A glutamate in a surface loop, neighboured by a helical patch of tyrosines and leucines, marked the site studied here on an N-acetylmuramoyl-L-alanine amidase from Planctomycetota. Its intended partner was a minibinder of 86 residues. All structures and binding outcomes described below were computational estimates, and none was measured.

Target sequence: MPRVPVAKKWKYIVVHHSASPSGSADAFDYFHRVKRGWEGGLGYHFVIGNGHGSGDGQVEVGHRWLYQSHGAHAGQVEYNQRGIGVCLVGNFEEDYPSPQQMANLVALIRELQQLCDVPSENVVLHRHIRDTECPGRNFPYYEVLAQLLR

Starting binder: MEREEREVEELMRAVASAKNIGELRRVAARVLELAERVATEEDEEFIAFLKFLKRLKENKKVIFAQLKDFLEFFLDMIERKIRRSR

Modelled complex:
């Protein structure tokens, strides 16, 4: 993770899936800018690849993290302004995160928790804060949580 | 044993029927009391989740959907623990 001055506003980590079988930070940046008209581009702060369009477990750092700017991922103002958006490439309504995606997600969350003082109860899923299936019914949230609570 | 299993069933229904965070917090308190009664010191993962529930219950900004999801998960874990202790 790049060493940037970290803003004090971050209170949450919000986990997403892309709901697509492939992708990367660049592909989602293009999609958000071109297809959705979002001038800010990529709405997430981090993207974790699945080997299709990006490396398996590859953690890509978005420009919103580099500039410590608000996200465009939560569909809710509080969680965009104060929530670090982490997106795994995949559709976890139908598939499962790879072992490498899971390992690197946990490692990333632990680093962000240390940097931003985010307690584990503030590591949440998109569907906890909005009416959506994201990050999919197969996302193993309590396996992540068990590791964070050690 | 029948009593504790009945208690889990009652609490699962209470979680499902809770309509606001106040109701859900009251159910969480009952789940915590049950968890404390069935906890064993060697079950480190169970104790970690028990402590997590304490933090969620005390969190003034706890998210309704998060707490509901966790209580459903933890009650299932409690139920499995009760069945193993027979």
């Amino acid at each position: 993770m790049p060493r940037v001055p970290v803003a004090k506003k971050w209170k949450y980590i919000v986990v997403h899936h892309s709901a697509s079988p492939s992708g990367s930070a660049d592909a989602f940046d293009y999609f958000h800018r071109v297809k959705r008209g979002w001038e800010g581009g990529l709405g997430y702060h981090f993207v974790i690849g699945n080997g299709h369009g990006s490396g398996d477990g590859q953690v890509e750092v978005g420009h919103r993290w580099l500039y410590q700017s608000h996200g465009a991922h939560a569909g809710q103002v509080e969680y965009n302004q104060r929530g670090i958006g982490v997106c795994l490439v995949g559709n976890f309504e139908e598939d499962y995160p790879s072992p490498q995606q899971m390992a690197n997600l946990v490692a990333l969350i632990r680093e962000l928790q240390q940097l931003c003082d985010v307690p584990s109860e503030n590591v949440v899923l998109h569907r906890h804060i909005r009416d959506t299936e994201c990050p999919g019914r197969n996302f193993p949230y309590y396996e992540v949580l068990a590791q964070l609570l050690r | 044993m029948e009593r504790e299993e009945r208690e889990v069933e009652e609490l699962m229904r209470a979680v499902a029927s809770a309509k606001n965070i106040g109701e859900l917090r009251r159910v969480a308190a009952r789940v915590l009391e049950l968890a404390e009664r069935v906890a064993t010191e060697e079950d480190e993962e169970f104790i970690a989740f028990l402590k997590f529930l304490k933090r969620l219950k005390e969190n003034k900004k706890v998210i309704f959907a998060q707490l509901k999801d966790f209580l459903e998960f933890f009650l299932d874990m409690i139920e499995r623990k009760i069945r193993r202790s027979r």

The binder faced the target with helices 3 and 4 and the loop between them. Its residues discussed here run from 45 to 77; all others named belong to the target. Initially, Phe49 and Phe52 lay against the target's Leu145 and Leu149, Arg55 formed a salt bridge with Glu121, and helix 4 met His128 and Tyr142. Each design was built on, and compared with, the best so far, termed the incumbent.

Swapped into the starting binder, Lys61Trp+Phe73Met impaired predicted binding. Tryptophan removed a positive loop charge from near the target's Lys11 but found no steady partner. On helix 4, Met73 reached Tyr141 as well as the Tyr142 that phenylalanine had touched. Peripheral contacts were both gained and lost, leaving no clear explanation for the decline.

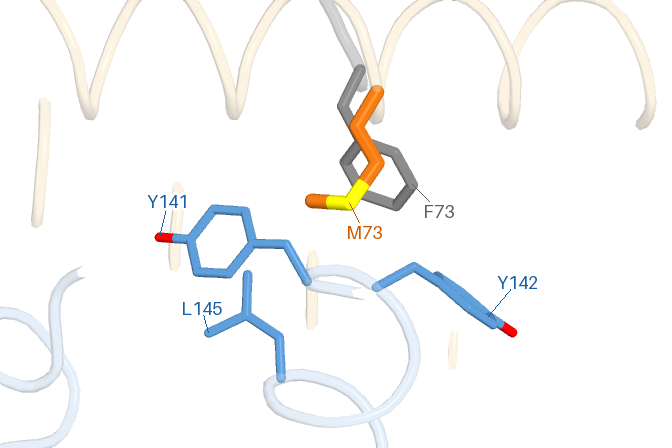
Phe73Met beside Tyr141, Tyr142 and Leu145, with the old side chain gray, the new one orange and target residues blue. Only one of the repeated predictions is pictured each time, with dashes for its possible hydrogen bonds; only those that persist from model to model count as bonds in the text.

The binder next received Glu45Arg+Gln66Glu, and the computed outcome was a large decline. Arg45, on helix 3, gained a salt bridge with the target's Glu143. On helix 4, however, Gln66 had hydrogen-bonded to the Glu121 backbone and rested on His128, and Glu66 did neither. A carboxylate cannot donate a hydrogen bond and may have been repelled by Glu121.

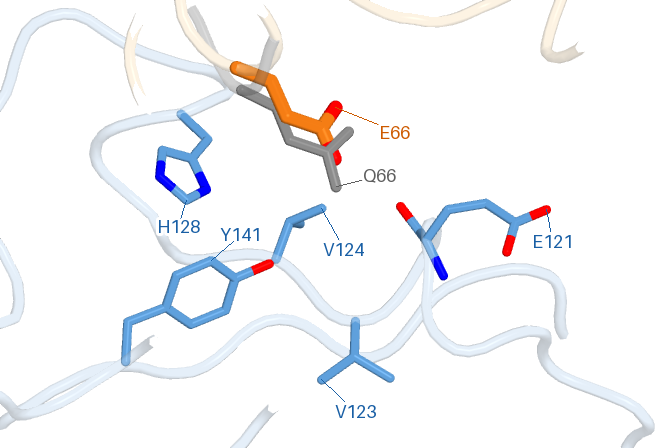
Gln66Glu near target Glu121, His128 and Tyr141.

What Phe49Leu+Lys61Arg did to predicted binding was reduce it sharply. The Phe49 ring on helix 3 had covered Leu145, Ala146 and Leu149, whereas leucine only grazed Leu149, and Arg61 made no lasting contact. The loss of nonpolar packing probably outweighed new polar contacts from helix 4.

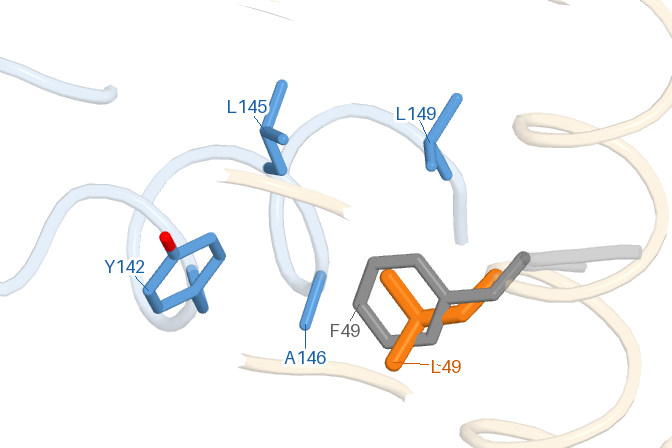
Phe49Leu facing target Leu145, Ala146 and Leu149.

Introduced into the incumbent, Glu45Met+Lys61Met+Gln66Asp severely impaired modelled binding. The complex could not be placed reliably, so the new contacts were unknown. Glu45 and Lys61 had been marginal to the interface, which cast suspicion on this second acidic replacement of Gln66.

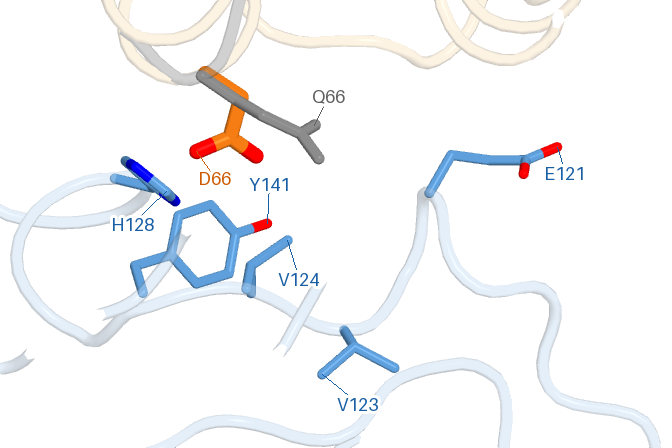
Gln66Asp, laid onto the earlier pose, near target Glu121 and His128.

With Arg55Phe+Ala65Leu+Asp69Leu, the predicted outcome was a steep decline, again without a trustworthy pose. Nonpolar side chains could supply neither the salt bridge from Arg55, on helix 3, to Glu121 nor the side-chain hydrogen bonds from Asp69, on helix 4, to His128 and Tyr142. Leucine may also have crowded His128, where Ala65 had fitted.

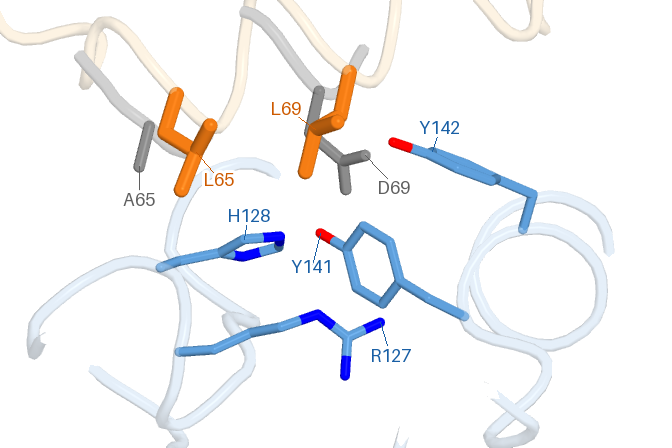
Asp69Leu and Ala65Leu near target Arg127, His128 and Tyr142.

The effect of Leu56Glu+Asp69Asn was to reduce computed binding greatly. No dependable arrangement emerged. Leu56, on helix 3, had leaned on Glu121, so an acid there plausibly introduced repulsion, while asparagine removed the charge of Asp69 near His128 and Arg127. Either could have been responsible.

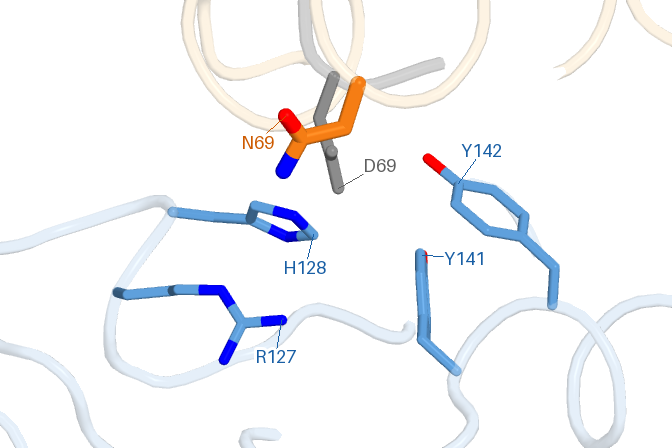
Asp69Asn, laid onto the earlier pose, near target Arg127, His128 and Tyr142.

Swapped in together, Ala48Asn+Phe73Ile boosted predicted binding, and this design became the incumbent. On helix 3, Ala48 had scarcely reached Leu149; asparagine packed against it and hydrogen-bonded to its backbone. Ile73 touched both Tyr141 and Tyr142, and Glu45 and Phe49 also engaged Tyr142, although Asp69 lost its hydrogen bond to that residue. Met73 had produced similar shifts without benefit, which suggested a role for the Asn48 bond, though neither replacement was tested alone.

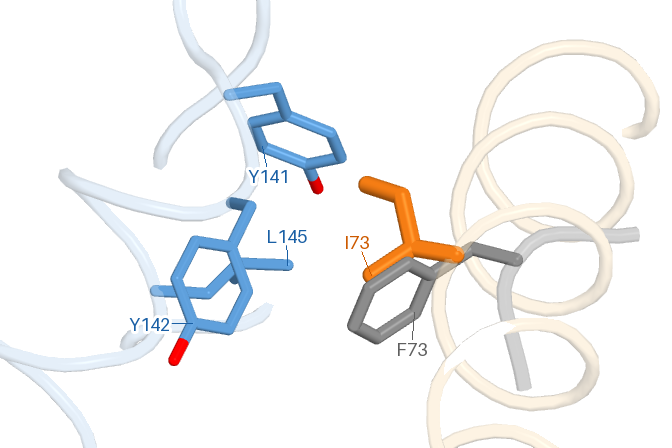
Phe73Ile against target Tyr141, Tyr142 and Leu145.

The binder was then given Arg55Trp+Ile73Val, and the modelled result was a large decline. Its position on the target became uncertain. Tryptophan could not preserve the salt bridge to Glu121, and the shorter valine presumably offered the tyrosine pair less surface.

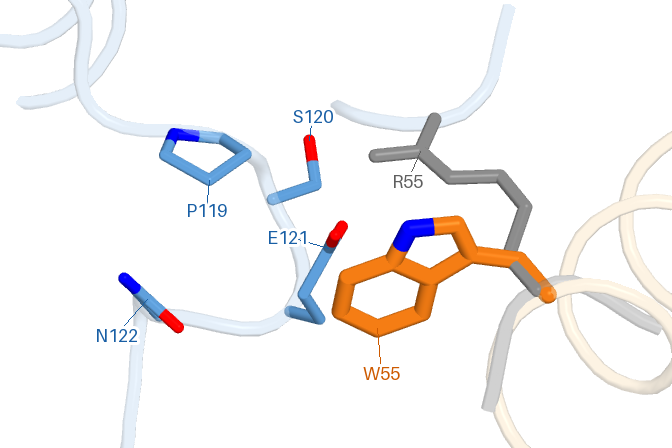
Arg55Trp, laid onto the earlier pose, beside target Ser120, Glu121 and Asn122.

What Phe52His+Asn59Lys+Lys61Asp did to predicted binding was essentially nothing. In the loop, Asn59 had only brushed Glu121, whereas lysine hydrogen-bonded to its backbone and to Asn122, and Asp61 turned a like-charge encounter with Lys11 into a salt bridge. On helix 3, His52 retained Ser120, Glu121 and Leu149 but lost Leu145, and Gln66 gave up a hydrogen bond it had acquired to Tyr141. Gains and losses may have cancelled.

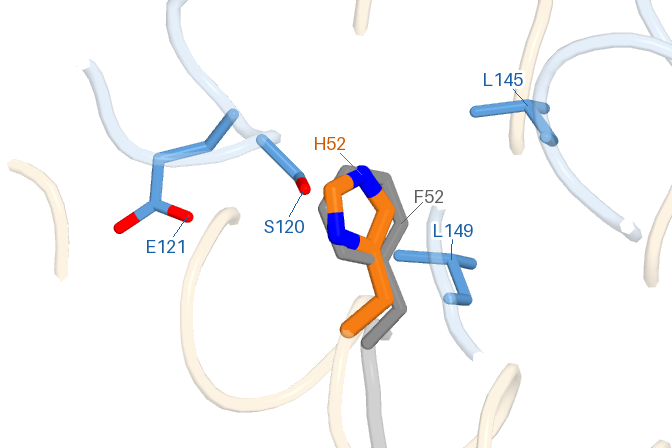
Phe52His among target Ser120, Glu121, Leu145 and Leu149.

Placed in the incumbent, Asn59Lys+Lys61Asp+Ile63Pro strengthened predicted binding, and all three were carried forward. Lys59 again bonded to the Glu121 backbone and Asn122, and both it and Arg55 packed on Glu121, a sensible pairing of long basic side chains with an acidic loop. Asp61 had no steady partner this time. Pro63, like isoleucine, only skimmed the target but may have stiffened the binder's loop. Because this design also kept Phe52, the advantage over the preceding one could not be assigned to proline.

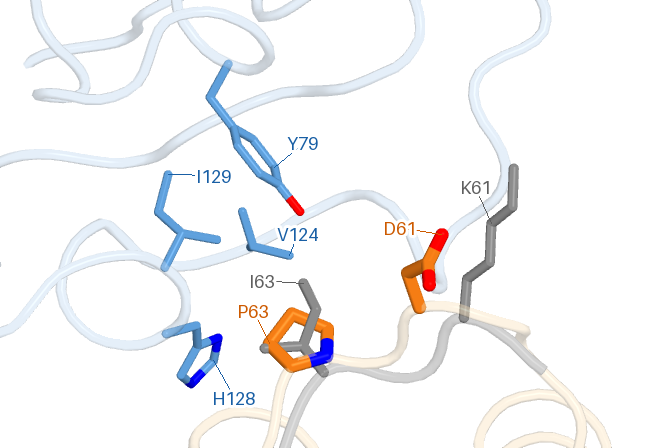
Ile63Pro and Lys61Asp, with target Tyr79, Val124, His128 and Ile129.

Phe49Ile+Gln66Asn+Ile73Val followed, and the computed outcome was a pronounced decline. Ile49 held only Leu149 of the patch that phenylalanine had covered. Asn66 bonded to His128 but seemed too short to bridge the Glu121 backbone and Tyr141, and Val73 exchanged Tyr141 for Leu145. New packing by the binder's Phe70 and Phe74 evidently did not compensate.

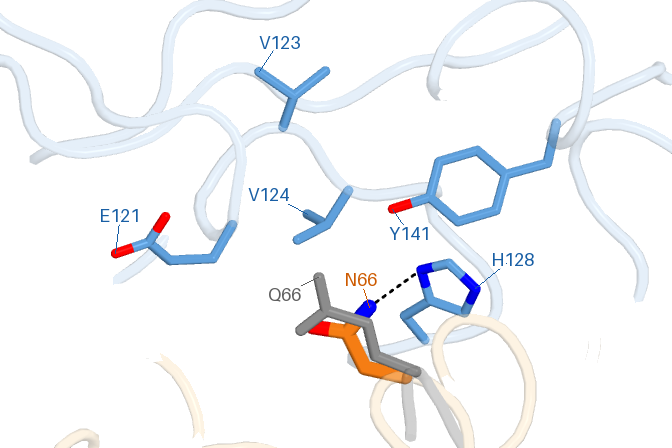
Gln66Asn among target Glu121, His128 and Tyr141.

The expected effect of Phe49Trp+Phe70Leu was to reduce binding substantially. Trp49 kept the partners of phenylalanine, and Leu70, on helix 4, added Tyr141 to the existing Leu145 contact. Yet Glu45 and Asn48 lost packing, and Lys59 lost its bond to the Glu121 backbone. The altered bulk may have disturbed how the helices sat.

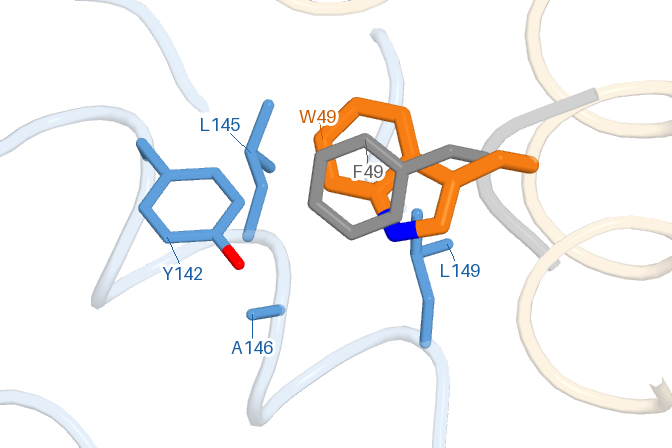
Phe49Trp against target Tyr142, Leu145, Ala146 and Leu149.

Swapped into the incumbent, Phe52His+Gln66Trp greatly weakened predicted binding. His52 lost Ser120 and Leu145. Trp66 packed broadly and bonded to Tyr141, but not to the Glu121 backbone, while Lys59 traded its hydrogen bonds for a salt bridge with Glu121. Since His52 had been tolerated earlier, the bulky indole was the likelier cause.

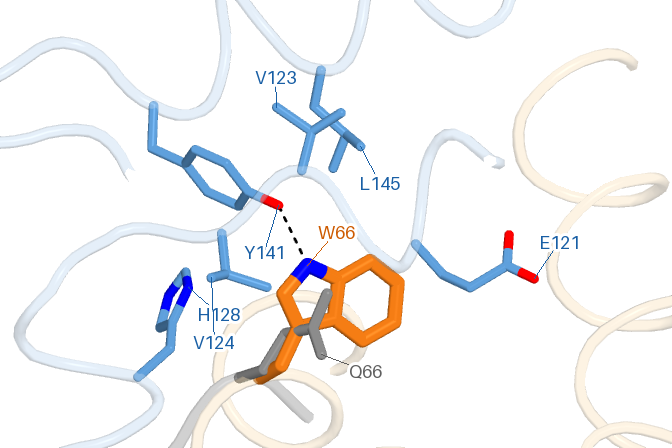
Gln66Trp among target Glu121, Val124, His128 and Tyr141.

Helix 3 then received Phe52Leu+Arg55Tyr, and the modelled outcome was a decline. Leu52 no longer reached Ser120 or Leu145, and Tyr55 lay against Glu121 without the charge needed for a salt bridge. Both losses plausibly contributed.

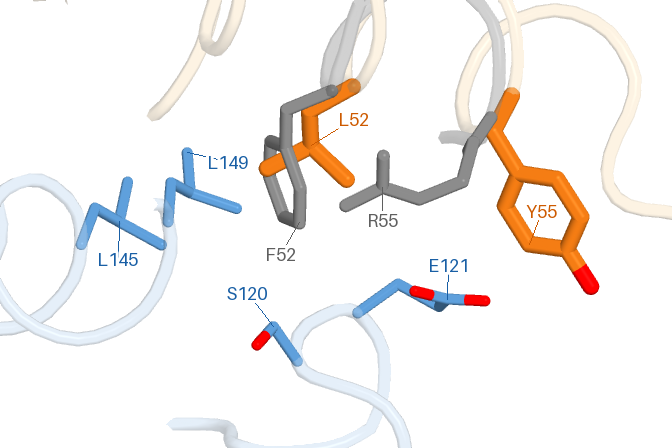
Phe52Leu and Arg55Tyr beside target Ser120, Glu121, Leu145 and Leu149.

What Phe49Tyr+Gln66Arg+Ile73His did to predicted binding was reduce it heavily. Tyr49 preserved the ring's packing and added a hydrogen bond to the Tyr142 backbone. Arg66, however, held Tyr141 without the Glu121 backbone, His73 lost Tyr141, and Glu45 let go of Tyr142. Lys59 also lost its backbone bond, so new bonds to Tyr142 apparently came at the expense of the hold on the target's loop.

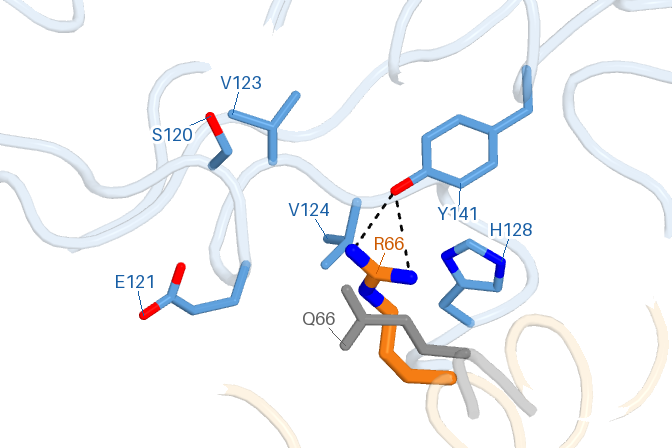
Gln66Arg near target Glu121, Val124, His128 and Tyr141.

Introduced together, Gln66His+Asp76Arg did not appreciably alter computed binding, and the incumbent stayed. His66 kept the hydrogen bond to Tyr141 and packed against Glu121, Val124 and His128, perhaps making up for the lost backbone bond with a compact ring. Position 76, on helix 4, had no stable target contact with either charge.

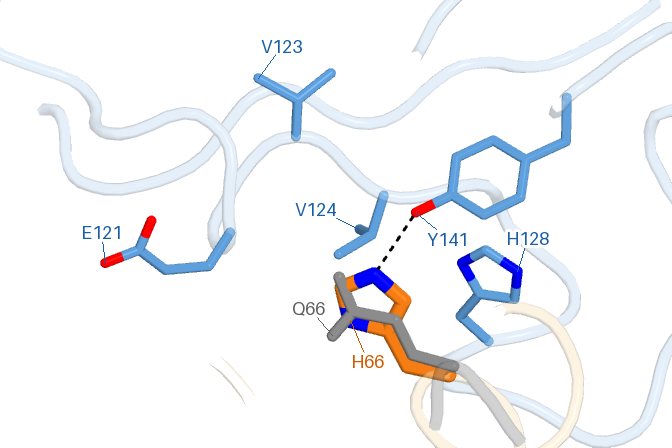
Gln66His among target Glu121, Val124, His128 and Tyr141.

The binder was altered by Phe52His+Gln66His+Asp69Glu, and the predicted outcome was essentially no change. His52 again gave up Leu145, and His66 again bonded to Tyr141. In the incumbent, Asp69 formed a salt bridge with Arg127 and a hydrogen bond with His128; glutamate preserved both, suggesting that charge mattered more than length there. The replacements were not retained.

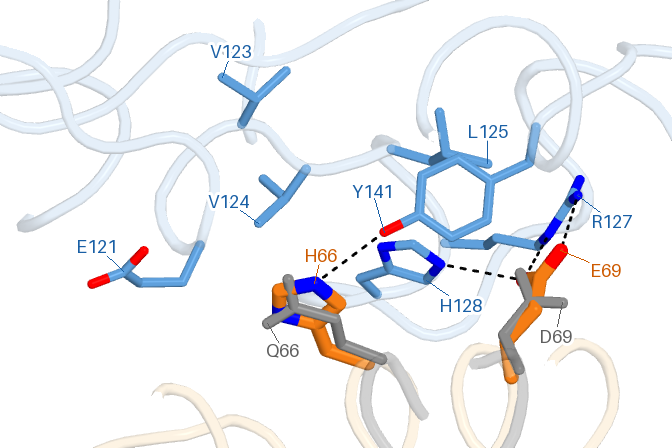
Gln66His and Asp69Glu near target Arg127, His128 and Tyr141.

The effect of Pro63Gly+Phe70Ser+Met77Phe on modelled binding was a large reduction. Ser70 surrendered the packing on Leu145, and Phe77, further along helix 4, lost even methionine's slight touch on Tyr142. Glu45 and Phe49 also withdrew from Tyr142. A gap left by the Phe70 ring and a loop loosened by glycine were both credible causes.

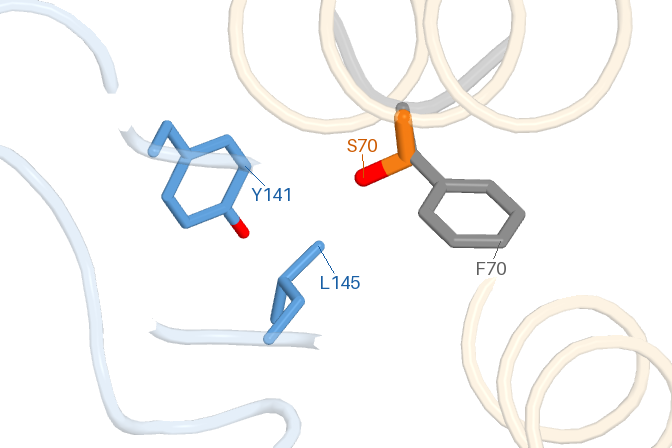
Phe70Ser facing target Tyr141 and Leu145.

Swapped into the incumbent, Lys59Glu+Ala65Gly+Gln66Ile strongly impaired predicted binding. The binder adopted a different pose, with Glu59 bonded to Tyr142, Ile66 on Tyr142 and Ala146, and Gly65 no longer on His128. Charge reversal beside Glu121 and loss of the glutamine amide probably removed the anchors of the original orientation.

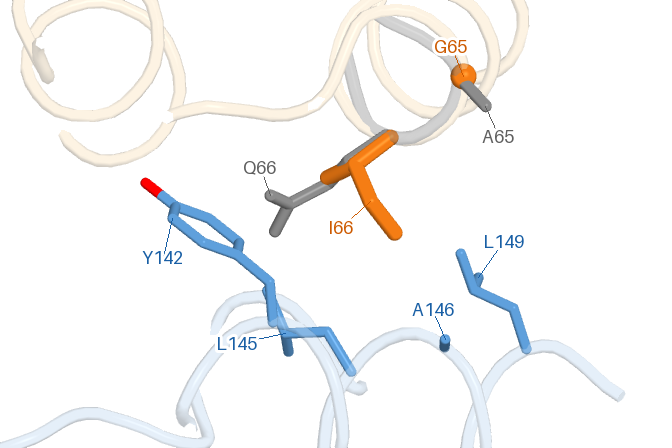
Gln66Ile and Ala65Gly, with the old binder laid onto the new pose, near target Tyr142, Leu145, Ala146 and Leu149.

The best design overall carried Ala48Asn+Asn59Lys+Lys61Asp+Ile63Pro+Phe73Ile. It was predicted to bind far better than the starting binder, through a confidently modelled interface.

Final binder: MEREEREVEELMRAVASAKNIGELRRVAARVLELAERVATEEDEEFINFLKFLKRLKEKKDVPFAQLKDFLEIFLDMIERKIRRSR

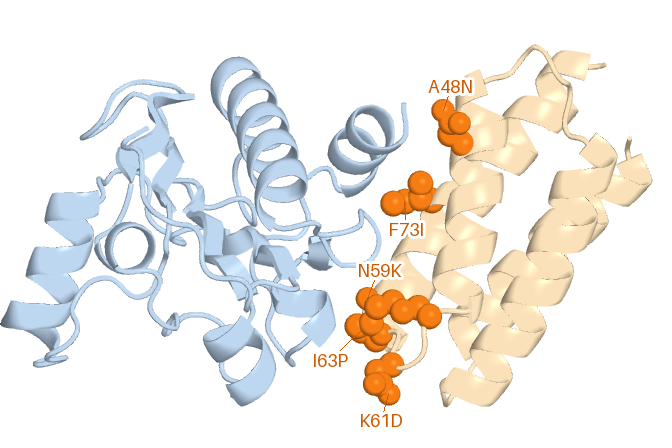
The final complex, with the target pale blue, the binder pale orange and side chains that differ from the start as orange spheres.

Because replacements always came in groups, the preferences at individual positions remained inferences. Over the target's nonpolar patch of Leu145, Ala146 and Leu149, the predictions favored phenylalanine at binder positions 49, 52 and 70, with histidine tolerated at 52. At the edges of that patch they favored Asn48 on the Leu149 backbone, Glu45 on Tyr142 and Ile73 against both tyrosines. Around Glu121 they favored the basic Arg55 and Lys59 with the nonpolar Leu56, supported by a binder loop containing Asp61 and Pro63. Near Arg127, His128 and Tyr141 they favored a small Ala65, glutamine or histidine at 66, and an acid at 69.

The predictions argued against acids facing Glu121 at 56, 59 or 66, aromatic residues in place of Arg55, neutral residues at 69, and any of the tested departures from Phe49 or Phe70. Extra contacts were not enough: the favored designs held the nonpolar patch and the Glu121 loop at the same time.